# Mutating a minibinder against a TfoX/Sxy family protein from Hyphomicrobiales

Target sequence: MIDADHIIDLFASFGRVSVRRMFGGAGIYRDGTMFALVAGETIYLKAGEGNAAAFDAEGLEPFSYTARNGKRAVMSYRRMPDRLYDDPEELARWAAQAFAQARGAPRRTKRAAPALRTARRRRLTAR

Starting binder: SEEEEEIVFSDEEMEDLYERVEEKGFDNAKDFIKAGYLSELTEDEKLLLAMFMAISLEEFEALEQ

Modelled complex:
């Protein structure tokens, strides 16, 4: 069971964080910015262009879900390496990079759409 | 076309959905669903909710009955 006090203690080497419960998981914030989240028993860190290679090097998976109809959902978060639980200095470096990505990330609502173009008829104006 | 969709959710979309759950007076997704509010969500919003609940597809579908 991941407890909010344990999360706060875990990230203490990075800084003062707060935990907000969400939908049965949690968001982890610094200075009002979510840089990590908890779903189930797993912590995920914000991942962007600046830190994605570090996650790729260790084969760390994105936060994702696949519905029954095959539709997939993802967020820009990647699994935190399990080894960081025992390495506060390295955890602080990974958290700092995640926080930097979260602060610099553009706000995006992009979706892959199955029907990208729709032909529209225009009413012809009588003259 | 029958191509599969991949939906990328932003932090903003997640926070907006959470605010809607709180506005209805709930502090968790399970009670929100039991109160019958799942029908007010789009299919995309249901996916986002399921992501954070960390439950099996079977369990989520049982809540949709």
């Amino acid at each position: 069971m991941i407890d909010a006090d344990h999360i706060i203690d875990l990230f203490a080497s990075f800084g003062r964080v707060s935990v907000r419960r969400m939908f049965g998981g949690a968001g982890i914030y610094r200075d009002g910015t979510m840089f990590a989240l908890v779903a189930g028993e797993t912590i995920y860190l914000k991942a962007g262009e600046g830190n994605a290679a570090a996650f790729d090097a260790e084969g760390l998976e994105p936060f994702s879900y696949t519905a029954r109809n095959g539709k997939r959902a993802v967020m820009s978060y990647r699994r935190m390496p399990d080894r960081l639980y025992d390495d506060p200095e390295e955890l602080a470096r990974w958290a700092a990079q995640a926080f930097a990505q979260a602060r610099g990330a553009p706000r995006r609502t992009k979706r892959a759409a199955p029907a990208l173009r729709t032909a529209r008829r225009r009413r012809l104006t009588a003259r | 076309s029958e191509e599969e969709e991949e939906i990328v959710f932003s932090d903003e979309e997640m926070e907006d959905l959470y605010e809607r759950v709180e506005e209805k007076g709930f502090d968790n997704a399970k009670d929100f669903i039991k109160a019958g509010y799942l029908s007010e969500l789009t299919e995309d919003e249901k996916l986002l909710l399921a992501m954070f609940m960390a439950i099996s597809l079977e369990e989520f579908e049982a809540l949709e009955q």

All structures and mutational effects here were computed, and none was measured by experiment.

## Mutant 1

Mutations: V to P at position 8 and E to F at position 15; predicted classification: affinity-neutral. In the binder's strand, P8 only grazed target V74, which V8 had rested against. In the first helix, F15 reached target M34, perhaps offsetting that loss. The starting binder remained the current lead.

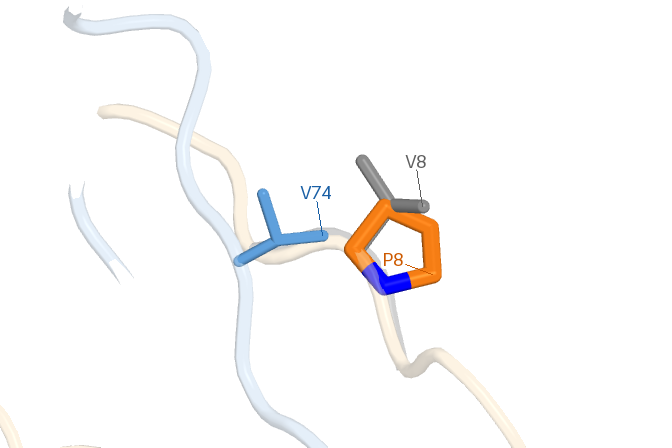
V to P at position 8 beside target V74, with the old side chain gray, the new one orange and target residues blue. In every panel, a dashed line is a polar contact in that particular model; the text counts only contacts that most of the models share.

## Mutant 2

With V to W at position 8 and M to Y at position 51 in place, the binder was predicted to underperform the current lead. M51, in its third helix, had nestled among target F63, Y65, V74 and M75. A rigid ring may have fitted poorly there, but no reliable complex emerged to show which mutation mattered.

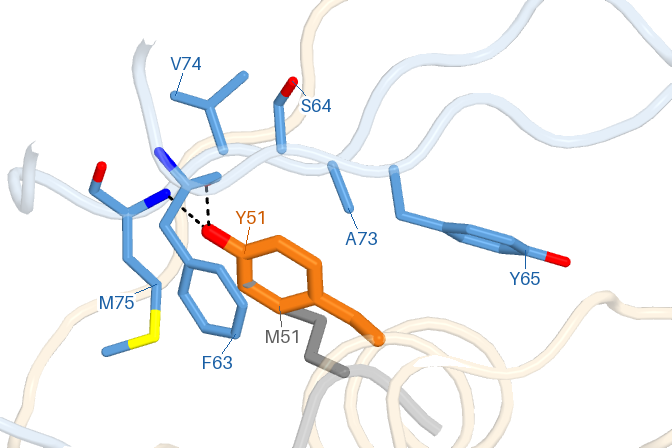
M to Y at position 51, with target F63, Y65, V74 and M75.

## Mutant 3

Once V to P at position 8, D to F at position 44 and L to K at position 48 were introduced, the modelled interaction weakened greatly. The binder could not be placed with confidence. Plausibly, F44 forfeited the salt bridge to target K71, while K48 put a charge near the nonpolar target M75.

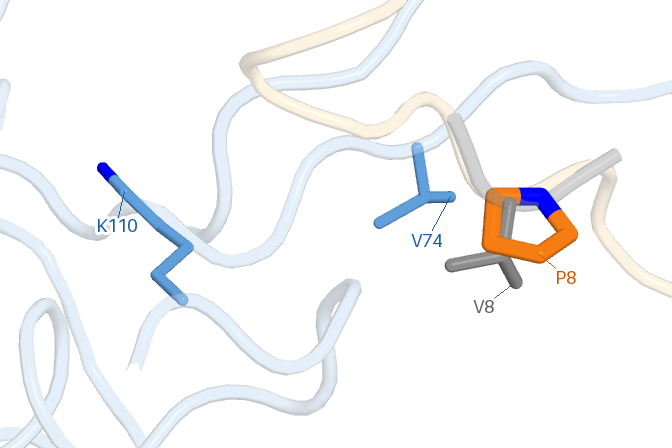
V to P at position 8, with target V74 and K110.

## Mutant 4

Mutations: M to F at position 14 and I to A at position 55; predicted classification: affinity-neutral. The binder moved, and F14 in its first helix kept target M22 and M34 while trading F23 for M75. A55, in a loop, met target A39. One set of nonpolar contacts apparently substituted for another.

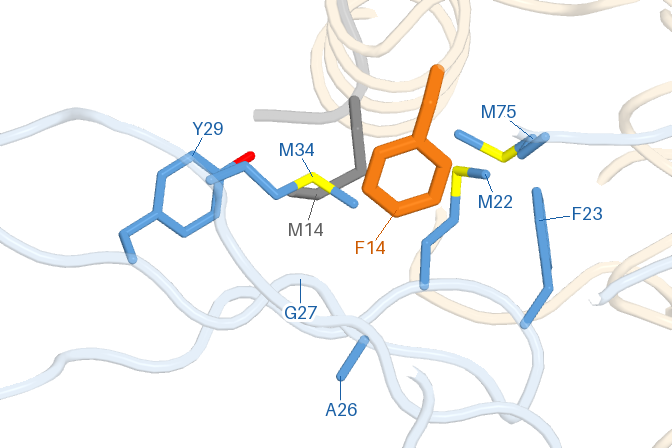
M to F at position 14, with target M22, F23, M34 and M75.

## Mutant 5

With L to M at position 17, D to Y at position 44 and E to V at position 61 in place, the binder fell behind the current lead in the prediction. M17 still touched target F23, but the salt bridges from binder positions 44 and 61 to target K71 and R68 disappeared. Losing these charge pairs was a likely cost.

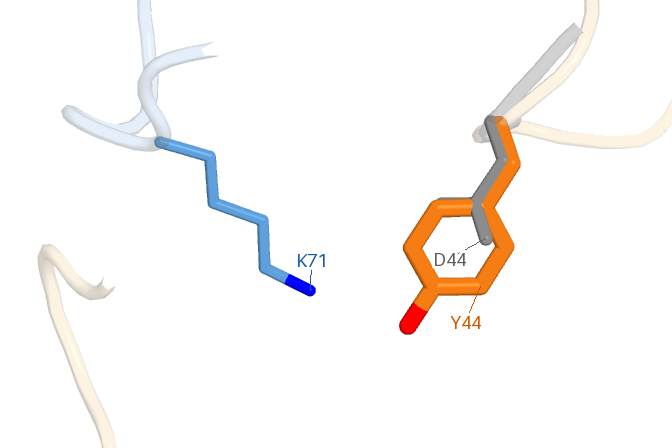
D to Y at position 44, beside target K71.

## Mutant 6

Once M to Y at position 14, M to L at position 51 and L to I at position 57 were introduced, the predicted interaction persisted essentially unaltered. Y14 added target M75 to its neighbours, L51 let go of target A73 and V74, and I57 stayed against target Y65. These sites seemed to accept several hydrophobic shapes.

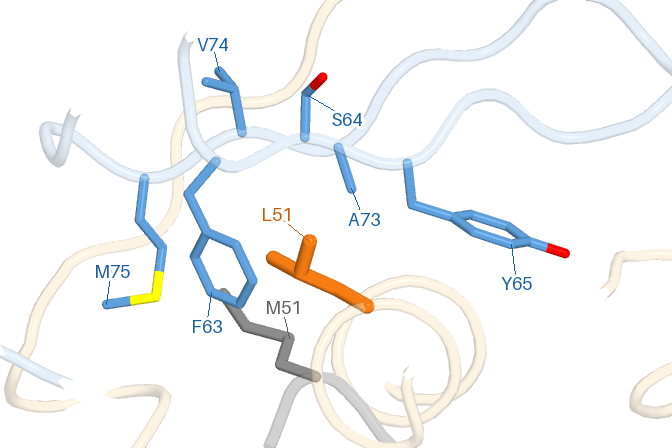
M to L at position 51, with target F63, Y65, V74 and M75.

## Mutant 7

Mutations: E to V at position 6, I to V at position 7 and Y to N at position 18; predicted classification: affinity-neutral. V6 gave up a salt bridge to target R72, but V7 preserved the backbone hydrogen bonds to target R72 and V74. N18, in the first helix, hydrogen-bonded to the backbone of target R21 and F23, so a small amide could apparently stand in for the ring.

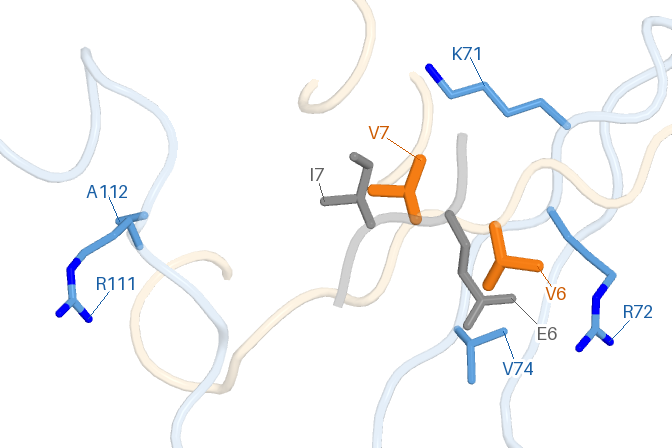
E to V at position 6 and I to V at position 7, with target K71, R72 and V74.

## Mutant 8

With Y to F at position 18 and M to Y at position 51 in place, the binder was computed to fall far short of the current lead. No trustworthy complex formed. F18 lacked the hydroxyl with which Y18 could bond to the backbone of target R21. Suspicion also fell on binder Y51, shared with mutant 2, though neither mutant isolated it.

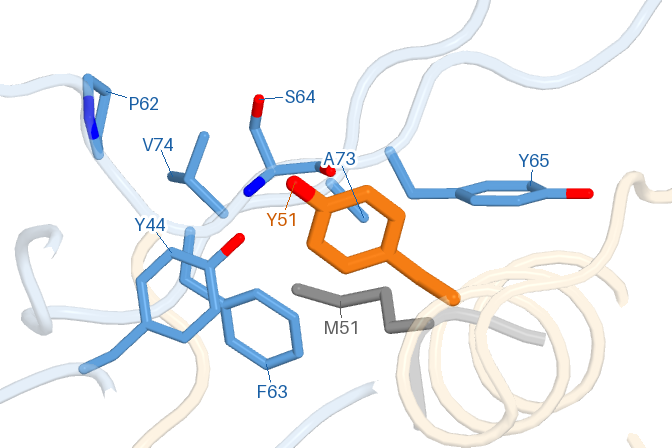
M to Y at position 51, laid onto the earlier design's pose, with target Y44, F63 and Y65.

## Mutant 9

Once I to L at position 7, E to D at position 13 and E to K at position 61 were introduced, the modelled interaction held about level. L7 kept its backbone bonds and added contact with target A73 and R121, while D13 merely brushed the target. K61 lost the salt bridge to target R68, suggesting that this pair was dispensable.

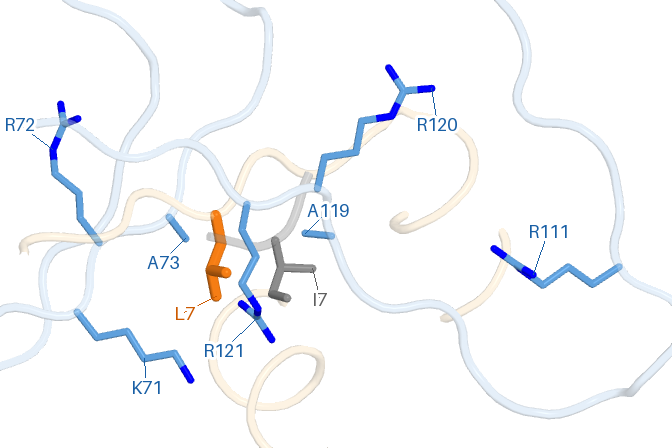
I to L at position 7, with target K71, R72, A73 and R121.

## Mutant 10

Mutations: E to M at position 4, E to D at position 6 and E to Q at position 12; predicted classification: affinity-neutral. The shorter acid D6 still paired with target R72. M4 lay against target K71 instead of G70, and Q12 reached target R108, with no evident net benefit.

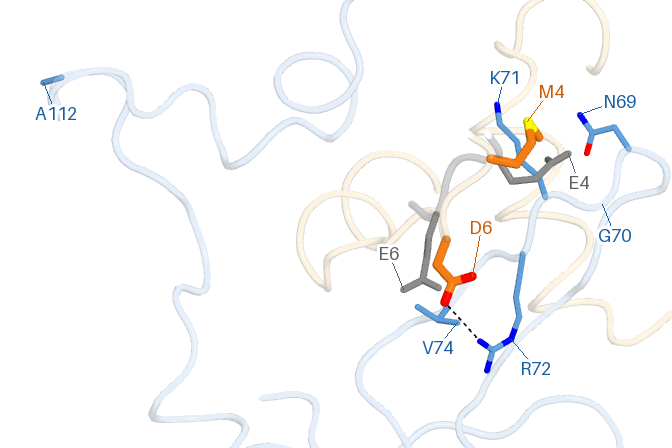
E to M at position 4 and E to D at position 6, with target G70, K71 and R72.

## Mutant 11

With F to Y at position 9, Y to N at position 18 and F to W at position 52 in place, the binder was predicted to outperform the current lead by a wide margin. W52, in the third helix, kept target F23, L37, F63 and M75 and extended to M22, A26 and M34. The larger indole probably filled this hydrophobic pocket better, although the mutations were not separated. Y9 retained its predecessor's contacts, and N18 stayed against target M22 and F23. All three mutations were carried forward in the new lead.

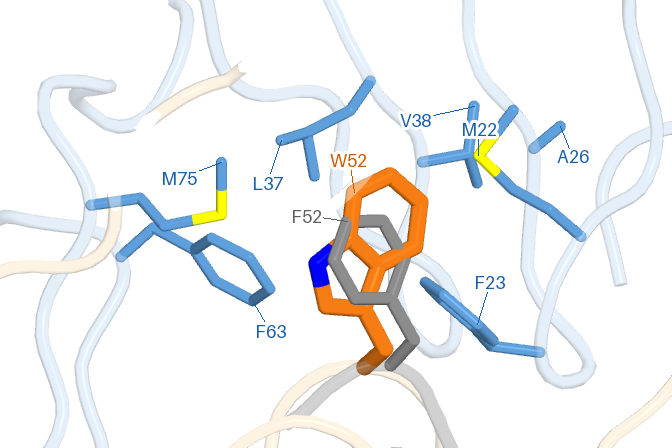
F to W at position 52, with target M22, F23, A26, L37, F63 and M75.

## Mutant 12

Once Y to F at position 9 and E to I at position 15 were introduced, the predicted interaction weakened. F9, just past the binder's strand, met target A73 and V74 as Y9 had, and I15 only skimmed the target. Binder W52 lost target M34 and M75, but the local contacts did not explain why.

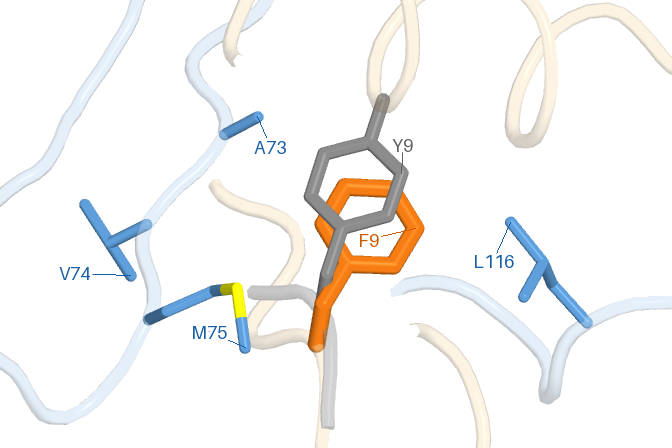
Y to F at position 9, with target A73, V74 and M75.

## Mutant 13

Mutations: I to R at position 7, L to A at position 17 and D to K at position 44; predicted classification: strongly affinity-reducing. The binder shifted, R7 and K44 lost their predecessors' contacts with target K71, and A17 no longer reached target F23. Positive charges near a lysine and a thinner hydrophobic contact could both have contributed.

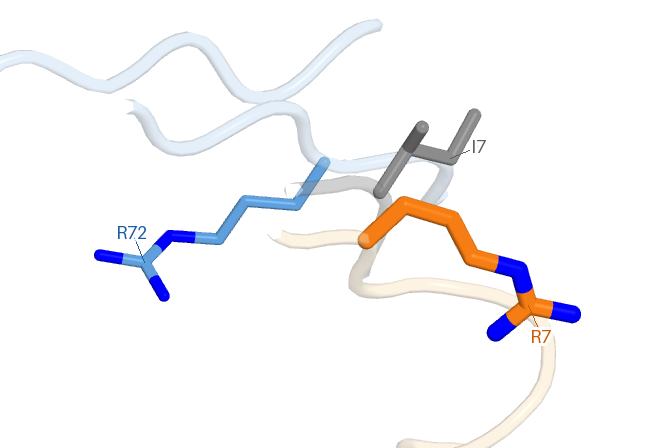
I to R at position 7, beside target R72.

## Mutant 14

With E to D at position 6 and M to F at position 51 in place, the binder matched the current lead in the prediction. D6 kept the salt bridge to target R72. As the binder resettled, F51 left target Y65 for L37, A39 and Y44, showing that a ring could be accommodated here in the model.

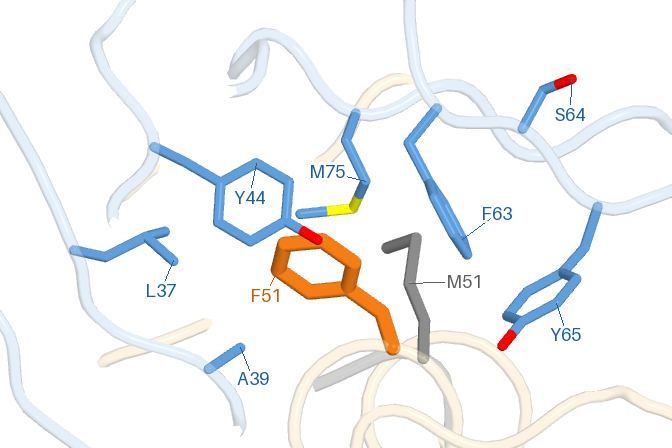
M to F at position 51, with target L37, A39, Y44, F63 and Y65.

## Mutant 15

Once E to N at position 2 and W to F at position 52 were introduced, the computed interaction weakened sharply. N2 hardly met the target, whereas F52 surrendered target M22, A26 and M34. This supported the inference that the pocket favored the larger ring.

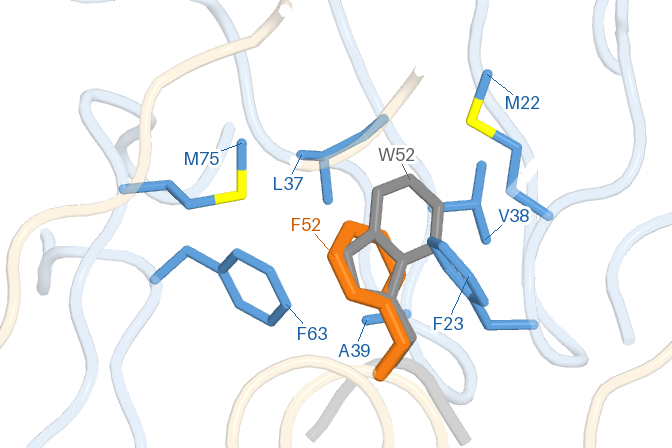
W to F at position 52, with target M22, F23, L37, F63 and M75.

## Mutant 16

Mutations: E to I at position 6 and D to Y at position 11; predicted classification: affinity-reducing. I6 lost the salt bridge to target R72, a loss tolerated in mutant 7. Y11, in the first helix, abandoned the salt bridge to target K46 and the hydrogen bond to Y77, settling near target Y29 and M34 as the binder moved. That lost polar anchor seemed the likelier cause.

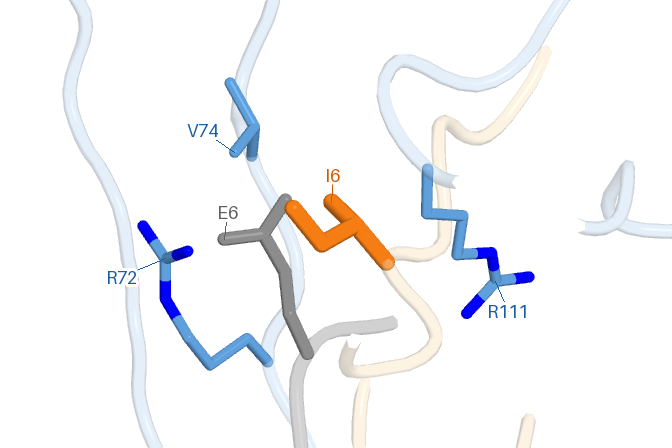
E to I at position 6, with target R72 and V74.

## Mutant 17

With E to Q at position 6, L to E at position 48 and L to W at position 57 in place, the binder was predicted to trail the current lead by far. Q6 lost the charge pair with target R72, and E48 drew away from target M75. W57, in the fourth helix, touched target Y65 but lost the backbone hydrogen bond to it. The binder also shifted, and no single cause could be assigned.

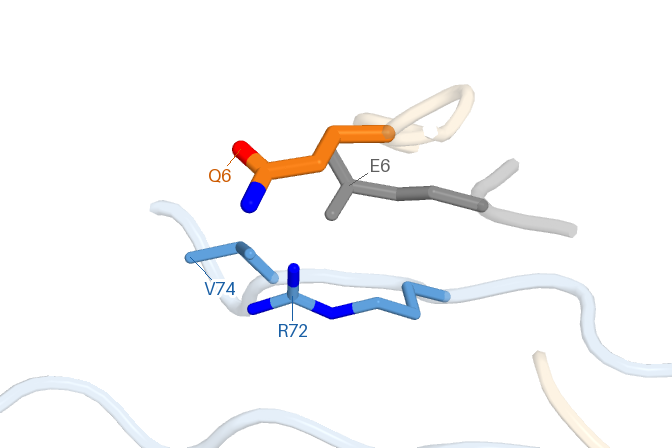
E to Q at position 6, with target R72 and V74.

## Mutant 18

Once E to N at position 2 and M to A at position 51 were introduced, the modelled interaction strengthened. N2 made no stable contact, and A51 only grazed target F63, Y65 and M75. The binder repositioned: its Y9 gained target M75, D11 gained target M34, and E15 hydrogen-bonded to target Y29, although its M14 lost contacts. The smaller side chain may have allowed a better overall seating. Both mutations were carried forward in the new lead.

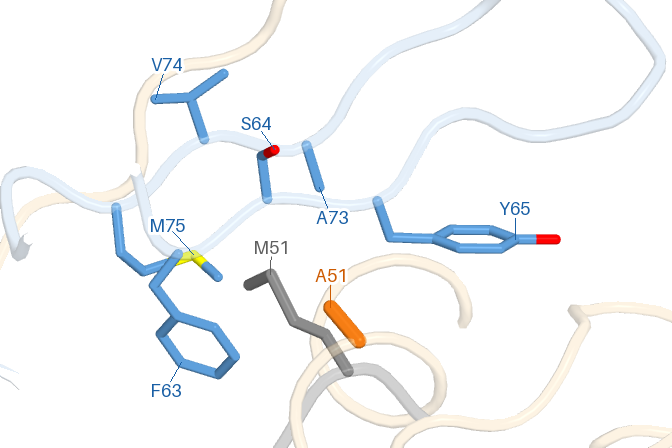
M to A at position 51, with target F63, Y65 and M75.

## Mutant 19

Mutations: E to D at position 4 and Y to R at position 9; predicted classification: strongly affinity-reducing. Position 4 stayed clear of the target. R9 kept the backbone bond to target V74 but lost A73, and binder E6 parted from target R72 as the complex rearranged. A flexible cation probably replaced the ring poorly on this nonpolar surface.

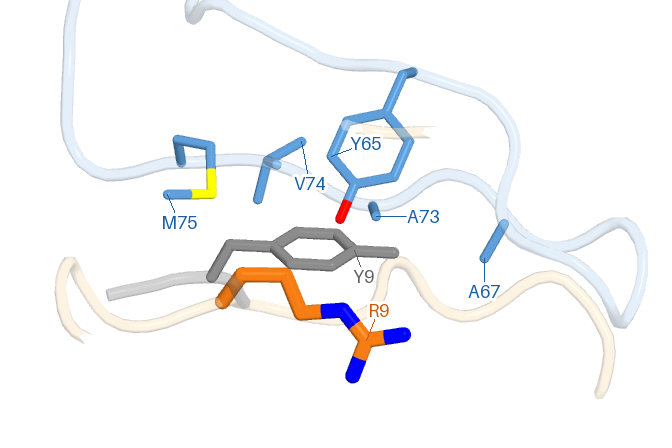
Y to R at position 9, with target A73, V74 and M75.

## What the predictions favor

The best design overall was mutant 18, which combined N2, Y9, N18, A51 and W52 and was predicted to bind far better than the starting binder.

Final sequence: SNEEEEIVYSDEEMEDLNERVEEKGFDNAKDFIKAGYLSELTEDEKLLLAAWMAISLEEFEALEQ

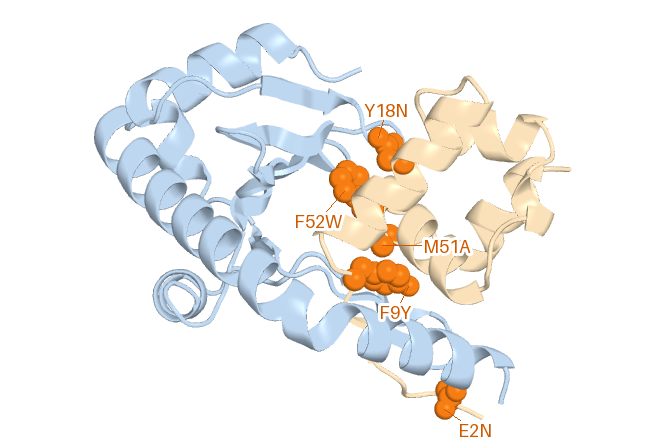
The whole final complex, with the target pale blue, the binder pale orange and side chains that differ from the start as orange spheres.

The predictions favored a large aromatic, W, at binder position 52, in the pocket formed by target M22, F23, A26, L37 and F63. Nonpolar binder residues L17, A29 and L49 also surrounded target F23, while N18 bonded to the adjacent target backbone. Position 51 needed no bulk: A served well, and L and F were tolerated.

Binder residues 5, 7 and 9 paired their backbone with target R72 and V74, with an aliphatic side chain favored at 7 and Y at 9. Acids at binder positions 11 and 44 suited target K46 and K71, whereas the salt bridges from positions 6 and 61 appeared more expendable.

Since mutations always came in combination, the cautions remain inferences. The predictions argued against shrinking binder W52, placing Y at 51, replacing D11 or D44, putting R at 7 or 9, and placing a charge at 48.